The target is ferrous iron transport protein A from the TACK group.

Target sequence: MNNSDENKKRVSLTELRAGESGTVVAIIPSHGRGRGCGHARRIMEMGITPGTRITVIGSAPFHGPIEVLVRGSRIVVGRGIAERIIVEVYRSNGKDD

Starting nanobody, numbered sequentially along the chain: QVQLVESGGGLVQAGGSLRLSCAASGFTIRNSYLYWYRQAPGKEREWVAAINNDGSRTRYADSVKGRFTISRDNAKNTVYLQMNSLKPEDTAVYYCNVIHPSPTGIYEKYWGQGTQVTVSA

Predicted starting complex, target first:
């Protein structure tokens, strides 16, 4: 099998730095209060769906909310929501520094 | 309807002081992240000061550290910026920025209209 994919990493949106982009690959379900659609449905209603490109514009100081660009729109998501958004990015495998 | 209204700007001599206020309506600033930004003519808007959602920690841009103090008064629904030892390079429009939690876990970002601060030499 070709190992060209070894530089692809799946990380939560919270692990992206300002200016980094990734492709959404999964949204981790929440079983919080309310109906079973929870935060995952709301995330998808914002246009954050698997296959979607998402770019971190920045985060507010003190581990504050994260502003992202998605489908040409800027939205601000809390870190609890952002942790549930899994993106695929290209990065080294951590072999180097 | 959400509004942020800045006040307290004006013309002041270098070395002087001003206190900016940002009064919020249509929501409570409790649990919000509160920020001051400024923009000089022809420049990008830059961050100046922050106070976190429970008020326990503050941070400042290096250029204003030791001279400016951000604070909040949840009872008056107002955030403040005390600006001391003002310099001509502090001349800018100052904007209040609030990042407010919603029930959905999405944060709403609100901006005020800005208040002009002019520091003469």

All structures and binding changes here are computed predictions, not measurements.

By the model's reckoning, the Tyr33Ser mutant is a weaker binder than the parent sequence, here the starting nanobody. In CDR1, Tyr33 lies against the target's Gly64 and Pro65, and with serine the model cannot settle on a binding mode. Glycine and proline offer a shallow surface that a broad ring probably covers better than a small polar group. Tyrosine stays.

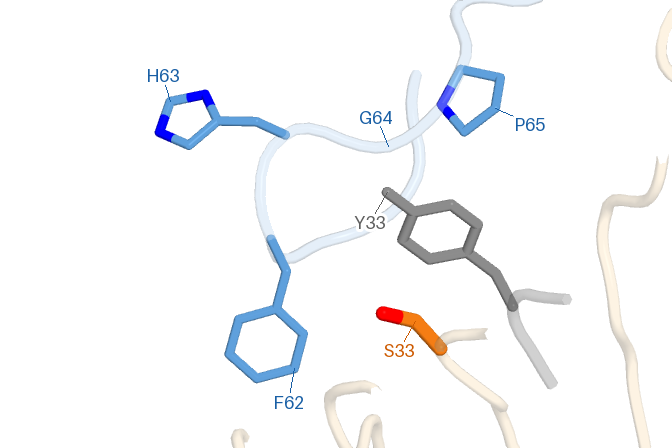
Tyr33Ser near the target's Gly64 and Pro65, with the old side chain gray, the new one orange and target residues blue. Only one of the repeated predictions is pictured each time, with dashes for its possible hydrogen bonds; the text follows the consensus of the predictions, so the two can differ.

As a variant of the parent sequence, Ile106Leu is a stronger predicted binder. Isoleucine at this CDR3 position touches the target's Met46, and leucine keeps that contact while also reaching Ile75. Branching farther from the backbone seems to suit this nonpolar patch. The mutant becomes the parent sequence.

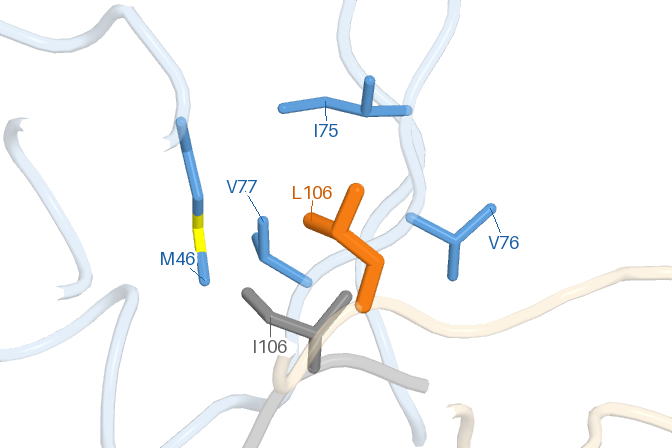
Ile106Leu beside the target's Met46 and Ile75.

Introducing Lys109Arg is expected to lower binding. Either residue at this CDR3 position forms a salt bridge with the target's Glu67, so the contacts do not explain the loss. Lysine is retained.

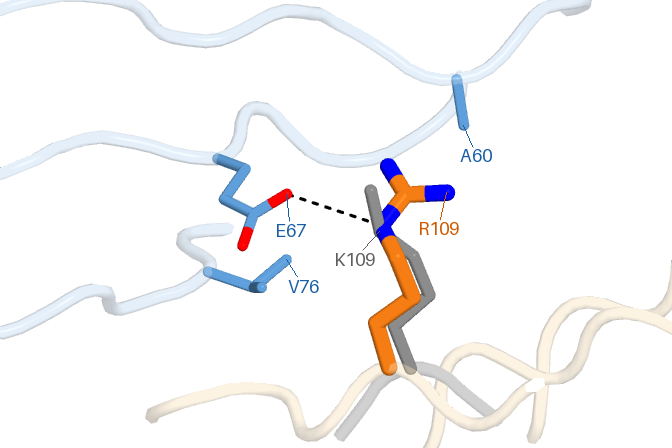
Lys109Arg with the target's Ala60, Glu67 and Val76.

Next is the binder carrying Tyr33Thr, which falls far short of the parent sequence in predicted binding. The ring over the target's Gly64 and Pro65 is gone, and the modelled complex becomes unreliable. Like serine, threonine is probably too small to cover that surface, so the mutation is dropped.

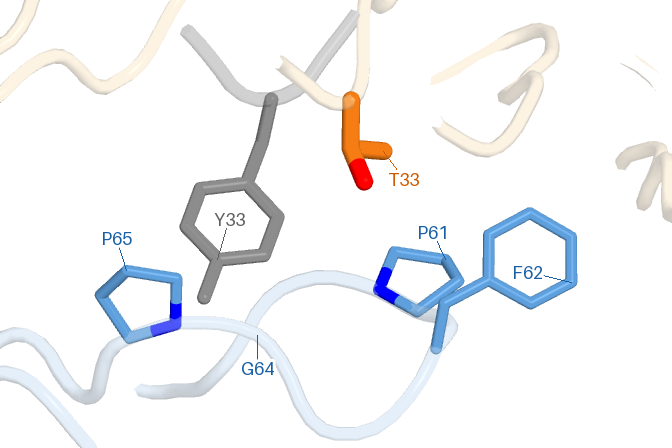
Tyr33Thr near the target's Phe62, Gly64 and Pro65.

The model rates Tyr107Asn a much weaker binder than the parent sequence. In CDR3, Tyr107 rests against the target's Pro65, Val76, Val77 and Gly78, and makes a backbone-to-backbone hydrogen bond with Val76. With asparagine, no dependable arrangement emerges. Any residue here has a backbone, but the ring may be what holds it against the target's strand. Tyr107 remains.

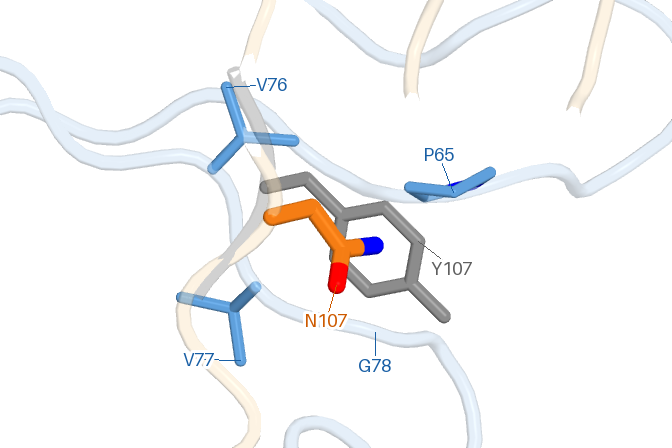
Tyr107Asn with the target's Pro65, Val76, Val77 and Gly78.

The Ile99His mutant is computed to bind about as well as the parent sequence. In CDR3, Ile99 touches the target's Pro65, and histidine adds Ala60. Burying a polar ring against nonpolar residues may cancel the benefit of its wider reach. The parent sequence is unchanged.

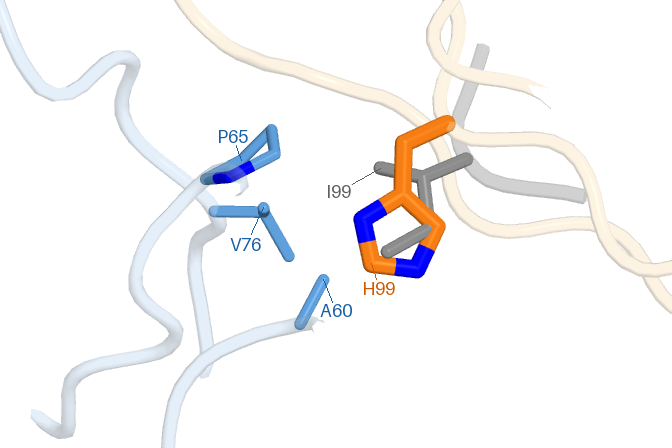
Ile99His beside the target's Ala60 and Pro65.

Introducing Gly105Pro is predicted to raise binding greatly. In the parent sequence, this CDR3 glycine only grazes the target's Arg42, Met46 and Ile81. Proline nestles against the helical residues His39, Ile43 and Ile81 and makes a backbone hydrogen bond with Gly78, although the binder's Leu106 loses touch with Ile75. Proline's ring both supplies nonpolar surface and restricts the backbone, so it plausibly fills a niche while steadying the loop. This mutation is carried forward.

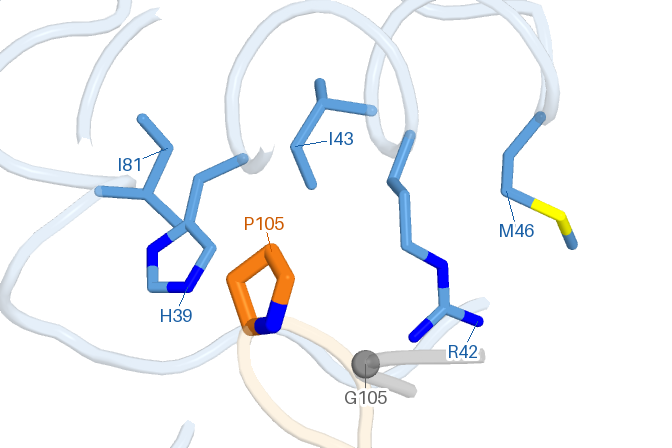
Gly105Pro among the target's His39, Arg42, Ile43, Met46 and Ile81.

With Tyr35Val, the binder greatly underperforms the parent sequence in the model. In CDR1, Tyr35 contacts the target's Ala60 and Pro61 and hydrogen-bonds to the Pro61 backbone. Valine makes no lasting contact, and the binder's Tyr37 also loses Pro61. The binder's Tyr33 gains the target's Phe62 and its Ala50 gains Pro61, but these apparently cannot replace tyrosine's reach and hydroxyl. The mutation is discarded.

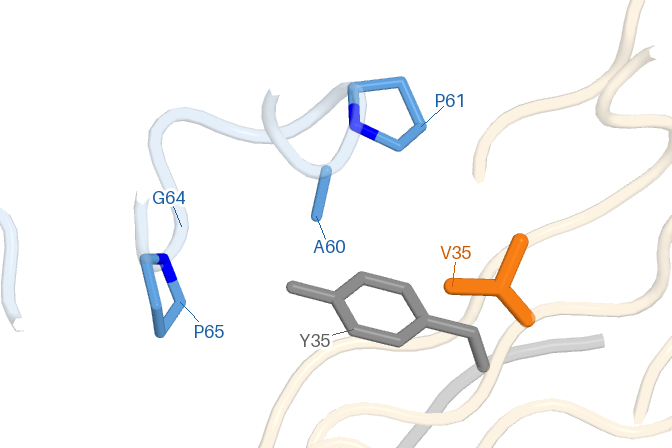
Tyr35Val near the target's Ala60 and Pro61.

By the model's reckoning, Pro105Arg is a far weaker binder than the parent sequence. Arginine finds no stable contact, giving up the target's His39, Ile43 and Ile81 and the hydrogen bond to Gly78. A long, positive side chain is likely a poor match for a largely nonpolar niche beside the target's own Arg42. Proline stays.

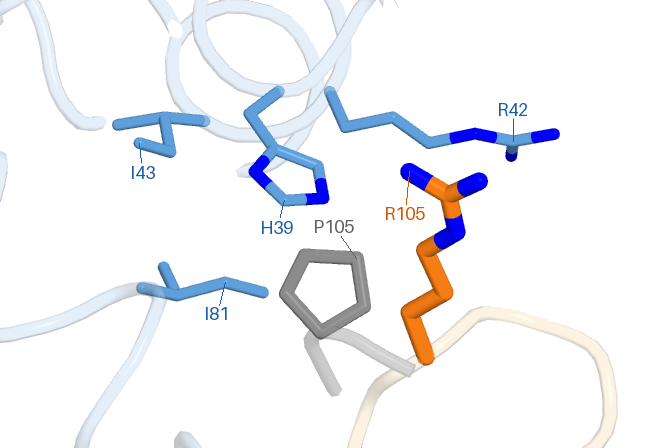
Pro105Arg with the target's His39, Arg42, Ile43 and Ile81.

As a variant of the parent sequence, Tyr35Ile is a weaker predicted binder. Isoleucine only brushes the target's Pro61 and cannot make tyrosine's hydrogen bond. Again the binder's Tyr37 loses Pro61 while its Ala50 gains it. The penalty is milder than with valine, perhaps because isoleucine reaches a little farther, but tyrosine is kept.

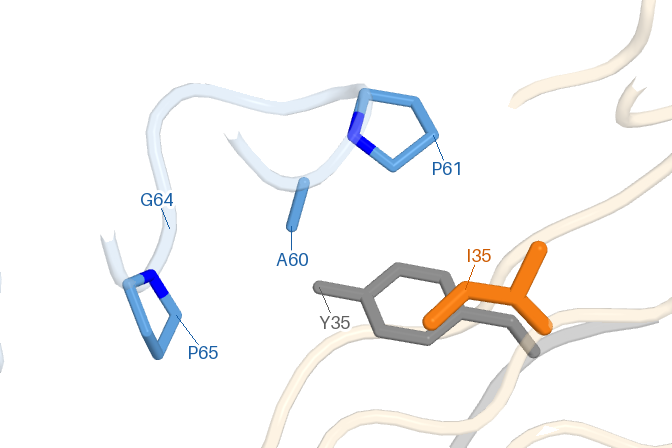
Tyr35Ile near the target's Ala60 and Pro61.

Introducing Leu106Glu is expected to lower binding sharply. Leucine now lies against the target's Arg42 and Met46, whereas glutamate moves to Val77 and Ile81 and hydrogen-bonds to the Gly78 backbone, forming no salt bridge with Arg42. The binder's Pro105 shifts to Ile75, losing His39, Ile43 and its own bond to Gly78. A charge in this nonpolar patch seems to unseat the loop, and the mutation is dropped.

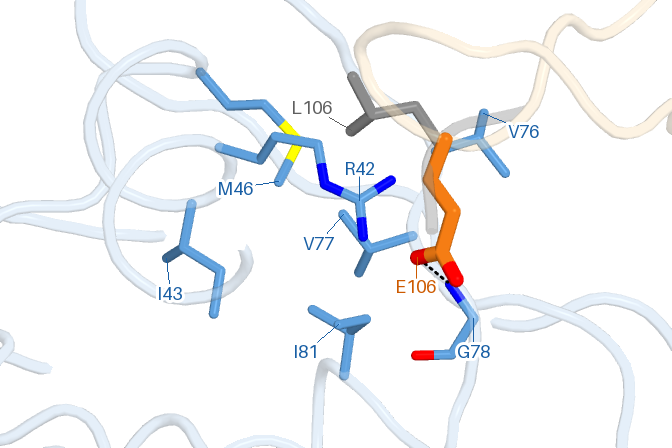
Leu106Glu with the target's Arg42, Met46, Val77, Gly78 and Ile81.

Now the binder carries Ile99Phe, which outperforms the parent sequence in predicted binding. Where isoleucine touches only the target's Pro65, phenylalanine spans Ala60, Pro65 and Val76, though the binder's Tyr107 gives up Val77. The comparison with histidine suggests that this site rewards a ring that is both large and nonpolar. The mutant becomes the parent sequence.

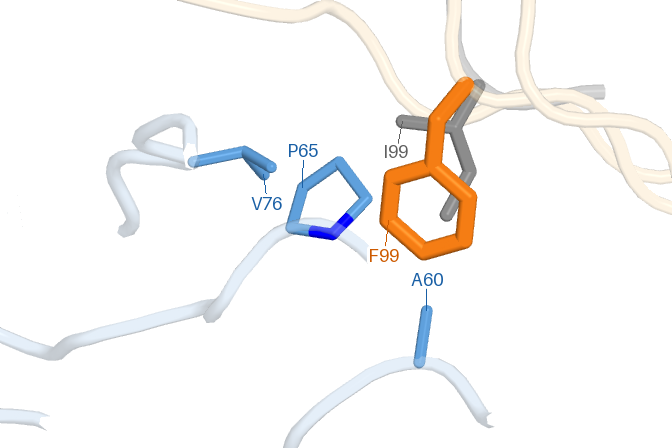
Ile99Phe beside the target's Ala60, Pro65 and Val76.

The model rates Pro105Leu a weaker binder than the parent sequence. Leucine meets the target's Arg42 and Met46 instead of His39, Ile43 and Ile81, and the Gly78 hydrogen bond disappears. The binder's Leu106 regains Ile75, but its Pro103 loses both its packing and its backbone hydrogen bond with Arg42. Nonpolar character alone appears insufficient without proline's shape, so Pro105 remains.

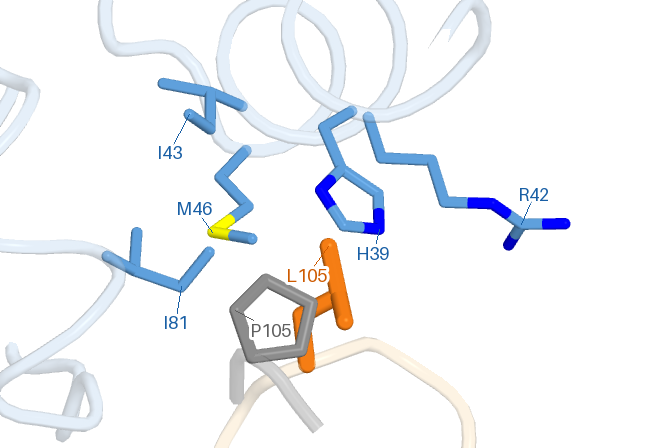
Pro105Leu among the target's His39, Arg42, Ile43, Met46 and Ile81.

The Tyr107Gly mutant is computed to be a much poorer binder than the parent sequence. Glycine removes the ring that covers the target's Pro65, Val76 and Gly78, and the model can no longer place the binder with certainty. Added flexibility may also undermine the backbone pairing with Val76. Tyrosine is retained.

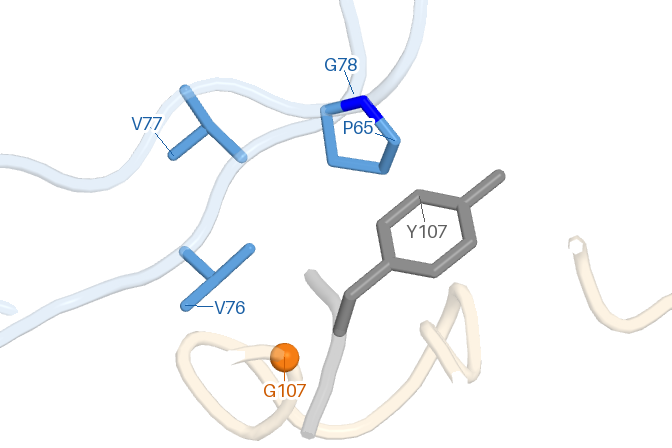
Tyr107Gly laid onto the parent sequence's pose, with the target's Pro65, Val76, Val77 and Gly78.

Introducing Arg57Leu is predicted to leave binding about the same. In CDR2, Arg57 leans on the target's Phe62, while leucine makes no persistent contact. That interaction probably contributes little, perhaps because other CDR2 residues also meet Phe62. With no gain, arginine stays.

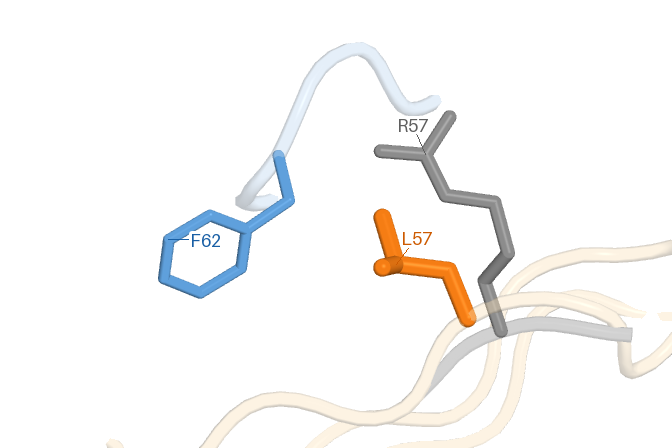
Arg57Leu near the target's Phe62.

With Pro105Phe, the binder underperforms the parent sequence in the model. Phenylalanine keeps the target's His39 and Ile81 and adds Arg42, but loses Ile43 and the Gly78 hydrogen bond. As with leucine here, the binder's Pro103 parts from Arg42. Extra bulk seems to disturb the loop that proline holds in place, and the mutation is discarded.

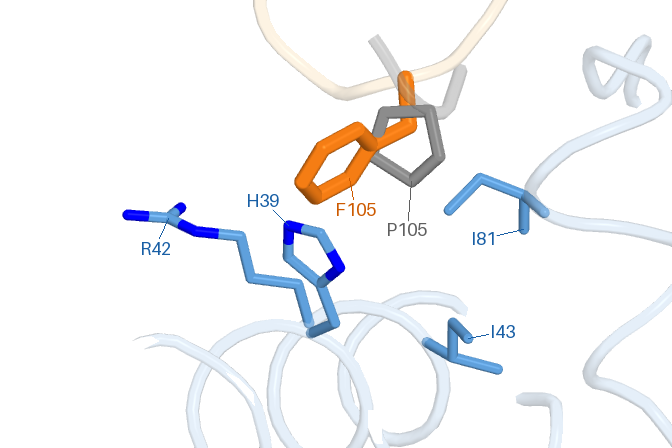
Pro105Phe with the target's His39, Arg42, Ile43 and Ile81.

By the model's reckoning, Leu106Phe is about as good a binder as the parent sequence. Phenylalanine keeps the target's Arg42 and Met46 and extends to Ile43, Ile75 and Val77. However, the binder's Pro103 loses its packing and hydrogen bond with Arg42, which may offset the gain. A mutation is best judged together with its effect on its neighbors. Leucine is kept.

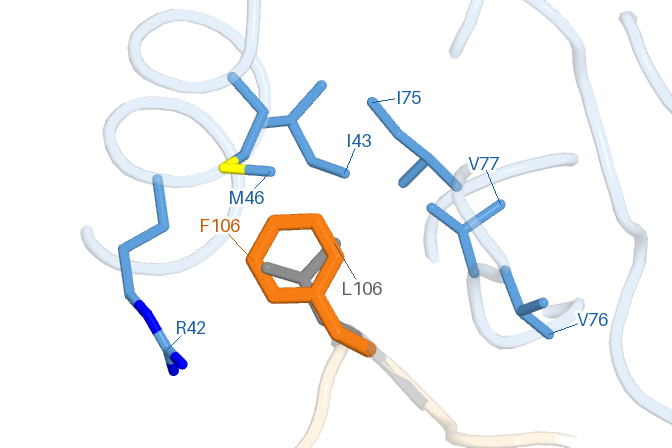
Leu106Phe among the target's Arg42, Ile43, Met46, Ile75 and Val77.

As a variant of the parent sequence, Tyr107Ser is a far weaker predicted binder. Without the ring against the target's Pro65, Val76 and Gly78, the model again finds no trustworthy binding mode. Serine has a hydroxyl too, but like asparagine and glycine it presumably lacks the surface needed here. Tyr107 stays.

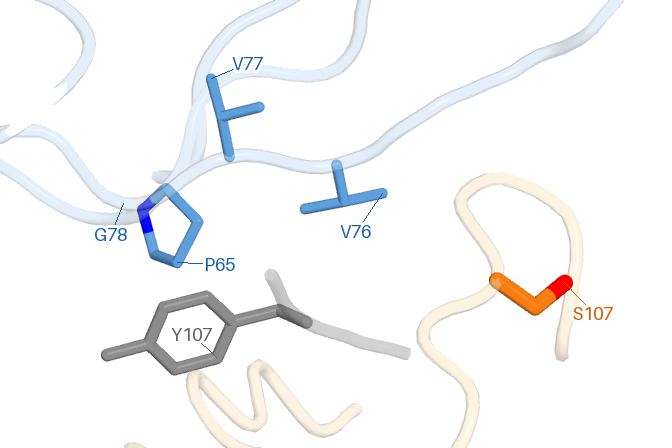
Tyr107Ser laid onto the parent sequence's pose, with the target's Pro65, Val76, Val77 and Gly78.

The best design overall is Ile99Phe+Gly105Pro+Ile106Leu, which has a confidently modelled interface and is predicted to bind far better than the starting nanobody.

Final sequence: QVQLVESGGGLVQAGGSLRLSCAASGFTIRNSYLYWYRQAPGKEREWVAAINNDGSRTRYADSVKGRFTISRDNAKNTVYLQMNSLKPEDTAVYYCNVFHPSPTPLYEKYWGQGTQVTVSA

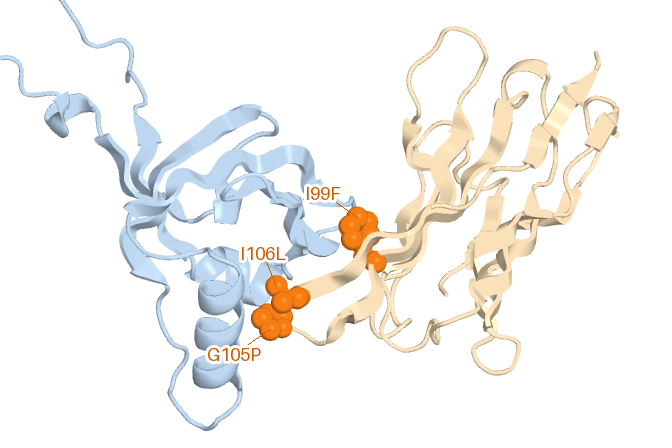
The final complex, with the target pale blue, the binder pale orange and the side chains that differ from the start as orange spheres.

Against this target, the predictions favor aromatic side chains around the stretch from Ala60 to Pro65 and the strand containing Val76. The binder's Tyr33 covers Gly64 and Pro65, its Tyr35 contacts and hydrogen-bonds to Pro61, and its Tyr107 lies over Pro65 while pairing its backbone with Val76. Every smaller replacement tried for these tyrosines lowers predicted binding. Binder position 99 does best with phenylalanine, bridging the target's Ala60, Pro65 and Val76.

At the target's helices, the predictions favor a compact, rigid proline at binder position 105 and a nonpolar residue at 106, with leucine and phenylalanine about equal there. Lysine is preferred to arginine at 109, opposite the target's Glu67, while position 57 tolerates leucine. The changes to avoid are shrinking those tyrosines, placing a charge at 105 or 106, and replacing Pro105 with bulkier residues that cost the loop its hydrogen bonds to the target's Gly78 and Arg42.